# Fitting a nanobody to imidazoleglycerol-phosphate dehydratase

The site on this actinomycete enzyme, imidazoleglycerol-phosphate dehydratase, posed a problem of mixed chemistry. Its β-strands presented aromatic and aliphatic side chains alongside charged ones, so a binder had to cover nonpolar surface while accommodating groups that prefer water.

Target sequence: MDRTQTGVRVALAAQGSANVATGLTVLDHLVNELARSGGFKVALEVAPDSPDEAVAAAGNALGVAFRDRLAPPASGIGWALAPAAEALAAAALERDDDARLVTNVDFSGQRVGGLNTDVTSRFLRELAEAASLNLHVRLLEGTDPQHVLTAIFKAVGAALGQACRLAPPSEEEGT

Starting nanobody: QVQLQESGGGLVQAGGSLRLSCAASGNIRLLLFMGWYRQAPGKEREFVAAISFGGNAAYADSVKGRFTISRDNAKNTVYLQMNSLKPEDTAVYYCASIIGDYWGQGTQVTVSS

A model of the two together, with the target as the first chain:
Amino acid sequence: MDRTQTGVRVALAAQGSANVATGLTVLDHLVNELARSGGFKVALEVAPDSPDEAVAAAGNALGVAFRDRLAPPASGIGWALAPAAEALAAAALERDDDARLVTNVDFSGQRVGGLNTDVTSRFLRELAEAASLNLHVRLLEGTDPQHVLTAIFKAVGAALGQACRLAPPSEEEGT
Amino acid sequence: QVQLQESGGGLVQAGGSLRLSCAASGNIRLLLFMGWYRQAPGKEREFVAAISFGGNAAYADSVKGRFTISRDNAKNTVYLQMNSLKPEDTAVYYCASIIGDYWGQGTQVTVSS
């Protein structure tokens, strides 16, 4: 009997969208925000026994899928600012075999709409490790925890969108 | 690994303008997001504006429409154009490397009534 059935697909898209089923409604929403801001069409389904297993499976699956999209000729580097209401977050990332999540955000703060915020930090760590990313997340402003998480996922999504695409050609070589 | 030097502060009357500059050097990865913060006497340091290497900018609500952040990536210099200044804008303004958590020494802005 299969332990975890994980279906994942990530494709570049002009309009981002996601069809996500992790069993964690807030995480599904956050992945959708990531997909929209990065211009990805994401399909993700996991069926694990617990929230921790669902988070790890989702992060790992998306990370593996993004790893393929980050490979050359994609630029492999991205950075973005993103707001959600009063919250403002910055994300920067690059391909790096020494994968990590570096952040000033205290994810040990408790609940956001029933979601343990520690769960979202675990998702981001699993994503970075599986995608071979040096991922940095900085919160610049924000008071409402749901707005903070939304801004973070939007910024990460936009940075991934940049990193998974070709660098724009230089139009002014002599400037 | 990053050095930041602010300039352009001074005394100005309410309604006036000032332009702050921040010369930055060091690891380019730490300069991807640059910002301005300020600290008024007796208050905690607060966010003013940030700009990405690509030119995307964000502002605190208290300065939107009055302040403009910009950068010249060839010179590694960040600017804060401050218009329609109010006495409540009086503070020491700090340039920051947001990813690296590096700060300049600050430049005083004083707005008289």

All structures and outcomes here were computed, and none was measured. Numbering is sequential along each chain rather than by an antibody scheme. Each trial mutated the parent, the best nanobody so far, which was replaced only when a variant outranked it.

## Trial 1

In the Ser52→Thr + Asp101→Gly variant, predicted recognition was far poorer than in the parent. Ser52 in CDR2 had grazed target Trp79 and Leu81, while Asp101 in CDR3 had formed a salt bridge with target Arg138. Glycine cannot pair charges, a plausible cost, but no reliable pose emerged and neither mutation was tested alone.

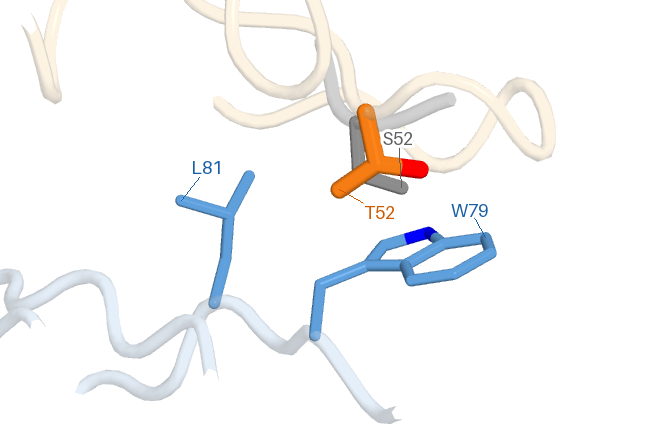
Ser52→Thr near target Trp79 and Leu81, with the old side chain gray, the new one orange and target residues blue. The close-ups each come from a single predicted structure, whose polar contacts are dashed; the text follows the consensus of the predictions, so the two can differ.

## Trial 2

With Phe33→Trp + Gly54→Leu, modelled recognition was much poorer. Phe33 in CDR1 had covered target Trp79, Ala80, Leu81, Ala90 and Ala91, and Gly54 in CDR2 had brushed Trp79. Either larger side chain might have crowded this patch, though the variant's placement was too uncertain to tell.

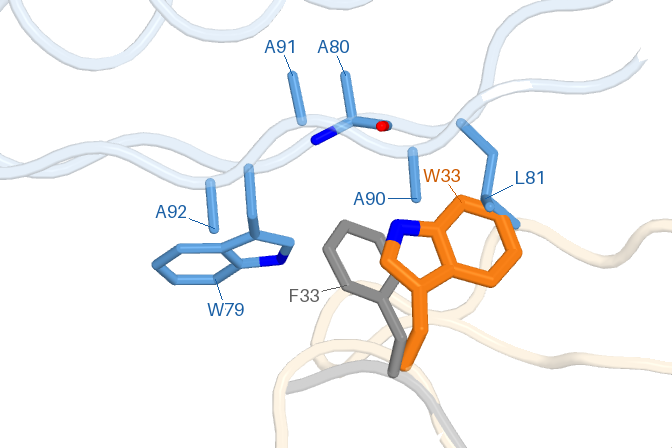
Phe33→Trp, overlaid on the parent's pose, with target Trp79, Leu81 and Ala90.

## Trial 3

The predicted effect of Arg29→Trp + Phe33→Tyr on binding was strongly negative. Arg29 in CDR1 had rested against target Ile77 and Glu94, forming a salt bridge with the latter. The pair removed that charge and added a hydroxyl at a nonpolar contact, but without a dependable pose, the cause stayed open.

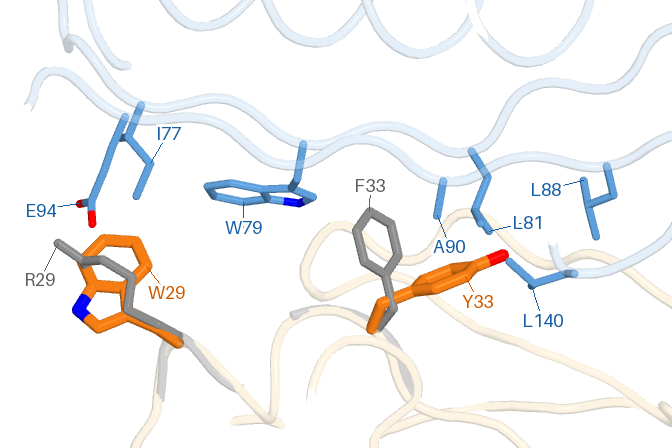
Arg29→Trp + Phe33→Tyr, overlaid on the parent's pose, with target Ile77, Trp79, Leu81 and Glu94.

## Trial 4

For Ile99→Asp + Asp101→Gln, computed affinity fell sharply. The variant found no convincing pose. In CDR3, Ile99 had lain against target Ala92 and His136. Aspartate put a charge at that contact, while glutamine removed the charge facing target Arg138, and either could have mattered.

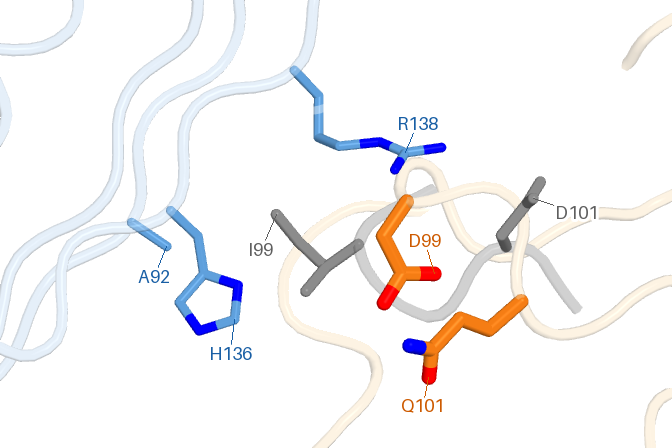
Ile99→Asp + Asp101→Gln, overlaid on the parent's pose, with target Ala92, His136 and Arg138.

## Trial 5

After Leu32→Lys + Ile98→Leu, the complex was expected to form far less readily. Leu32 in CDR1 had touched target Trp79. Ile98 in CDR3 had packed against target Arg138 and Leu140, with a backbone hydrogen bond to Arg138. No trustworthy pose showed whether the added charge or the altered branching was responsible.

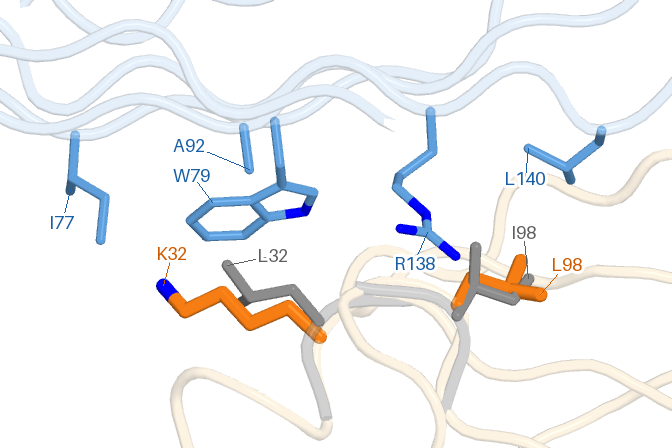
Leu32→Lys + Ile98→Leu, overlaid on the parent's pose, with target Trp79, Arg138 and Leu140.

## Trial 6

The Leu32→Ile variant was predicted to associate more readily than the parent. Both isomers packed against target Trp79, so the contacts did not explain the gain. Branching nearer the backbone may have steadied CDR1 or seated the side chain better. This variant became the parent.

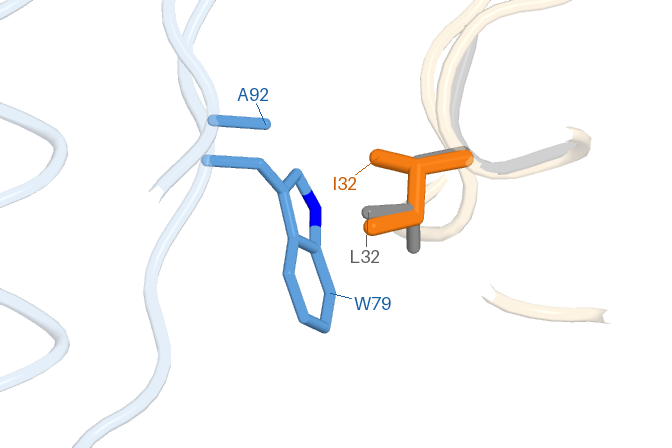
Leu32→Ile beside target Trp79 and Ala92.

## Trial 7

In the Ile99→Asp variant, predicted recognition was far poorer than in the new parent. Ile99 had packed against target His136, whereas the variant could not be placed reliably. This half of trial 4 was thus damaging alone, probably because a carboxylate is costly to shield from water at a nonpolar contact.

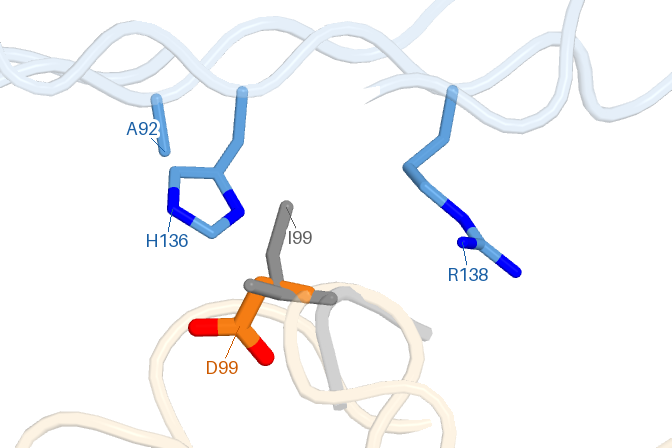
Ile99→Asp near target Ala92, His136 and Arg138.

## Trial 8

With Phe53→Tyr + Ala58→Asp, modelled recognition was much weaker. These CDR2 residues had contacted target Trp79 and Leu88, respectively. Both replacements brought polar groups toward hydrophobic partners, a possible explanation, although the pose was unresolved and their effects could not be separated.

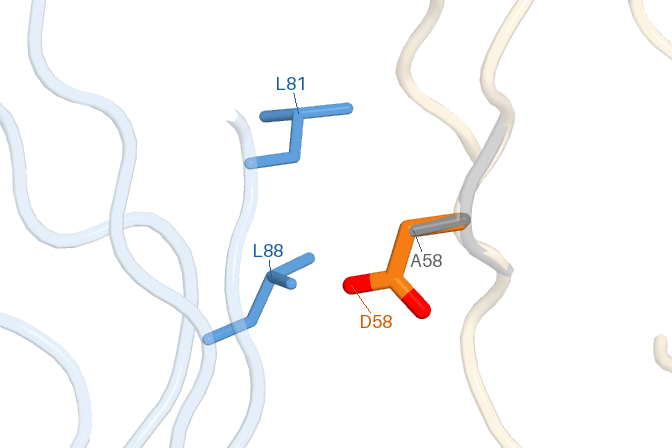
Ala58→Asp, overlaid on the parent's pose, with target Leu81 and Leu88.

## Trial 9

The predicted effect of Phe33→Leu on binding was negative. Leucine kept target Trp79 and Leu81 but lost Ala80, Ala90 and Ala91. Binder Ala50 gained a contact with Leu81, apparently too little to compensate. Leucine's shape may have fitted this patch less closely, despite being hydrophobic.

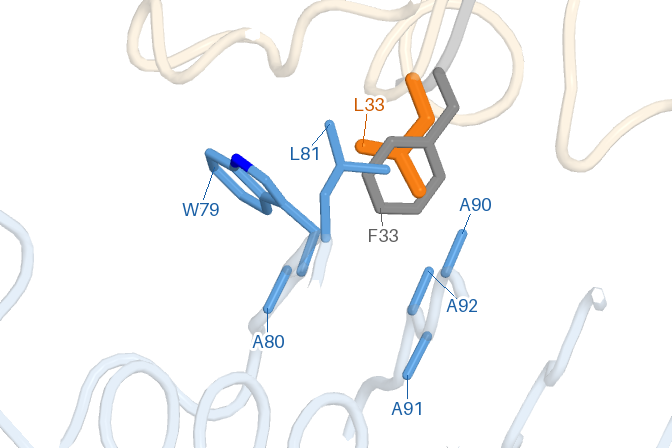
Phe33→Leu with target Trp79, Ala80, Leu81, Ala90 and Ala91.

## Trial 10

For Phe53→Leu + Ile98→Tyr, computed affinity dropped steeply. Leu53 still touched target Trp79. Tyr98 retained the backbone hydrogen bond to target Arg138 and the contact with Leu140, but no longer packed against Arg138. That loss may have contributed, as may removal of the ring at position 53.

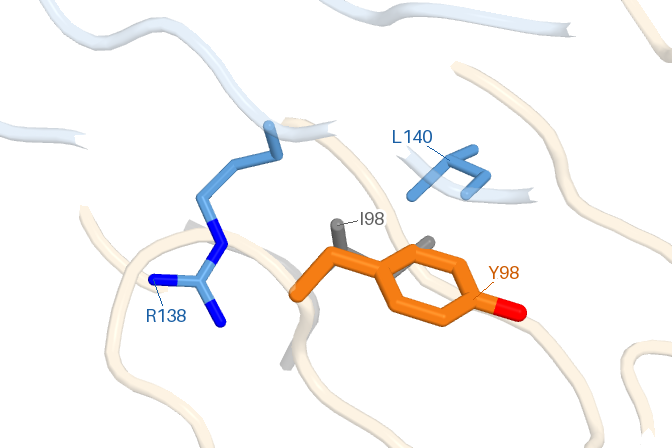
Ile98→Tyr beside target Arg138 and Leu140.

## Trial 11

After Arg29→Phe, the complex was expected to form more readily. In the parent, arginine had packed and paired charges with target Glu94. Phenylalanine gave up the salt bridge but lay against target Ala92, Leu93, Glu94 and His136. Broader packing plausibly outweighed an ion pair that had to compete with water. Phe29 joined Ile32 in the parent.

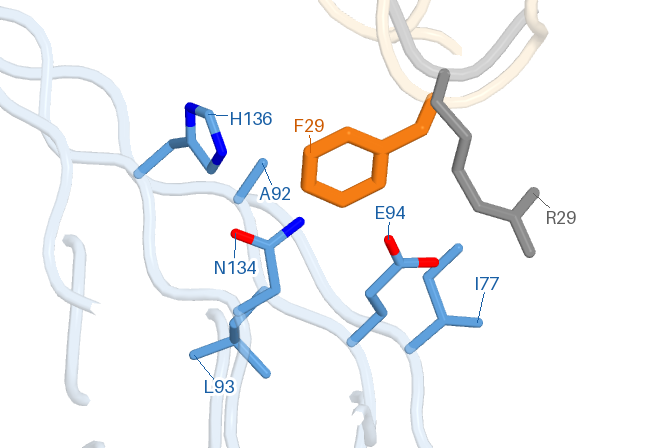
Arg29→Phe with target Ala92, Leu93, Glu94 and His136.

## Trial 12

The Phe33→Ile + Gly54→Asp variant was predicted to associate far more readily than the parent. Ile33 lost target Ala80 and Ala91 but held Trp79, Leu81 and, unlike leucine, Ala90. Gly54 had only skimmed target Trp79 and Glu171, whereas Asp54 packed against Trp79 and hydrogen-bonded to it. Binder Ile32 also reached target Ile77, and binder Ala50 reached Leu81.

The new hydrogen bond, a closer fit, or both could explain the gain, since neither mutation was isolated. Both were carried forward.

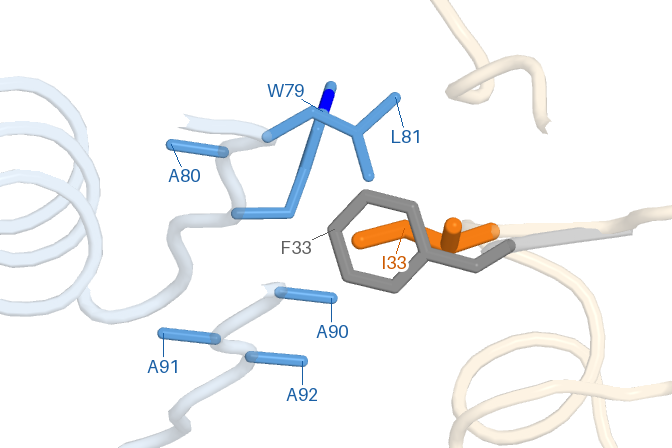
Phe33→Ile with target Trp79, Leu81 and Ala90.

## Trial 13

In the Ile51→Phe + Ile99→Trp variant, predicted recognition was far poorer than in the parent. Ile51 in CDR2 had scarcely reached target Leu81, while Ile99 had packed against target Ala92 and His136. Either ring might have been too bulky, but no credible pose was available to show a clash.

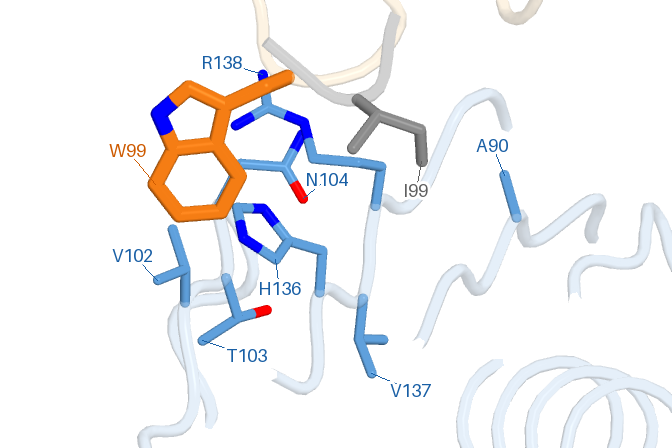
Ile99→Trp, overlaid on the parent's pose, with target Ala90, His136 and Arg138.

## Trial 14

With Ile51→Phe alone, modelled recognition was again much poorer. Both side chains only grazed target Leu81, leaving the loss unexplained by contacts. This position usually faces into the nanobody, so a ring may have disturbed the support for CDR2. Trial 13 therefore said little about Trp99.

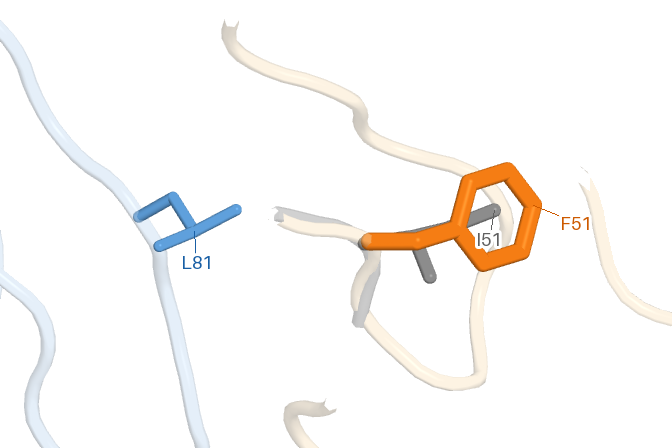
Ile51→Phe near target Leu81.

## Trial 15

The predicted effect of Ile32→Phe + Ile98→Asn on binding was strongly negative. Ile32 had contacted target Ile77 and Trp79, and Ile98 had rested on target Arg138 and Leu140. Extra bulk at the first position or polarity at the second could have spoiled the packing, but the pose remained uncertain.

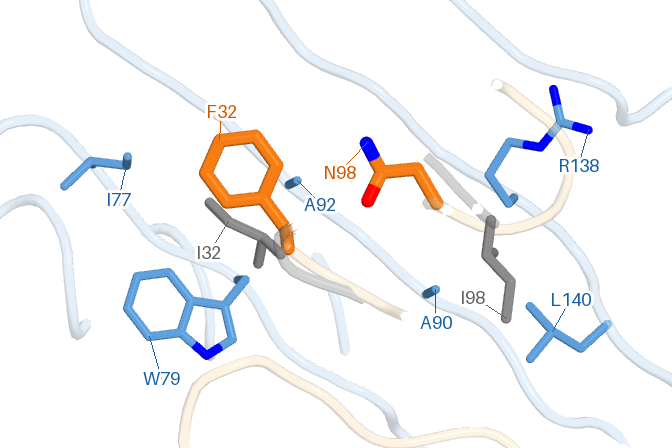
Ile32→Phe + Ile98→Asn, overlaid on the parent's pose, with target Ile77, Trp79, Arg138 and Leu140.

## Trial 16

For Ile51→Tyr, computed affinity went down. The drop was milder than with phenylalanine. Contact with target Leu81 stayed marginal and explained neither result, although both were consistent with a ring fitting poorly within the nanobody.

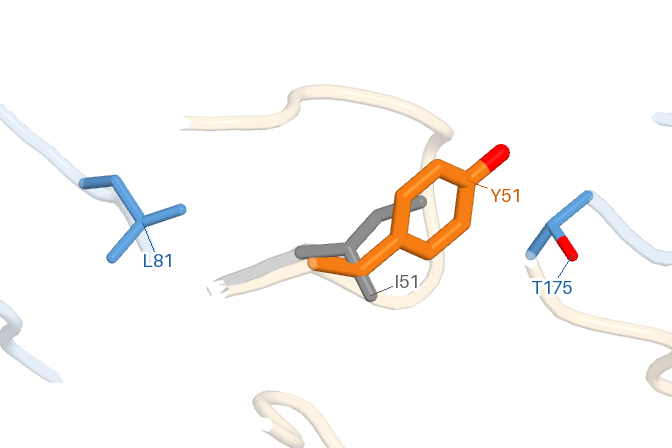
Ile51→Tyr with target Leu81 and Thr175.

## What the predictions favor

The best design came from trial 12 and carried Arg29→Phe + Leu32→Ile + Phe33→Ile + Gly54→Asp. It ranked far above the starting nanobody, and its interface was predicted with confidence.

Final nanobody: QVQLQESGGGLVQAGGSLRLSCAASGNIFLLIIMGWYRQAPGKEREFVAAISFDGNAAYADSVKGRFTISRDNAKNTVYLQMNSLKPEDTAVYYCASIIGDYWGQGTQVTVSS

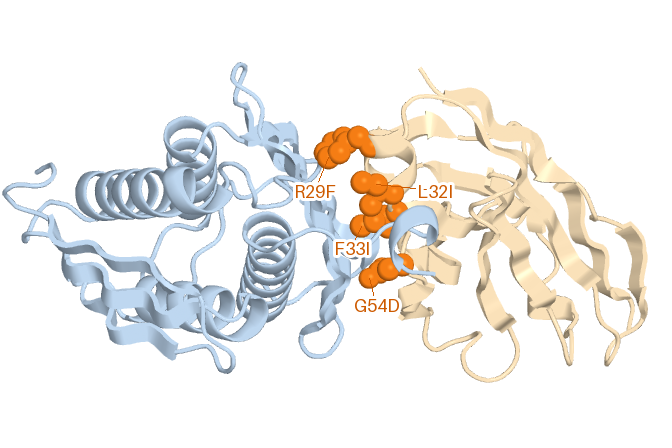
The final complex, with the target pale blue, the binder pale orange and side chains that differ from the start as orange spheres.

The predictions favor close-fitting hydrophobic side chains with a few well-placed polar contacts. Around target Trp79 and Leu81, that means isoleucines at binder positions 32 and 33, supported by Ala50, Phe53 and a hydrogen-bonding Asp54. Ile33 and Asp54 have support only as a pair. At position 29, phenylalanine spanning target Ala92, Leu93, Glu94 and His136 is preferred to arginine.

In CDR3, the favored arrangement keeps Ile99 against target Ala92 and His136, Ile98 against target Arg138 and Leu140, and Asp101 paired with Arg138. Binder Ala58 and the unmutated framework residue Phe47 cover target Leu88, with Phe47 also reaching Leu140 and Glu141.

Single mutations argue against aspartate at 99, leucine in place of phenylalanine at 33, and phenylalanine or tyrosine at 51. Paired mutations suggest, less firmly, avoiding larger rings at 33, a charge at 58, and replacement of Ile98 or Asp101.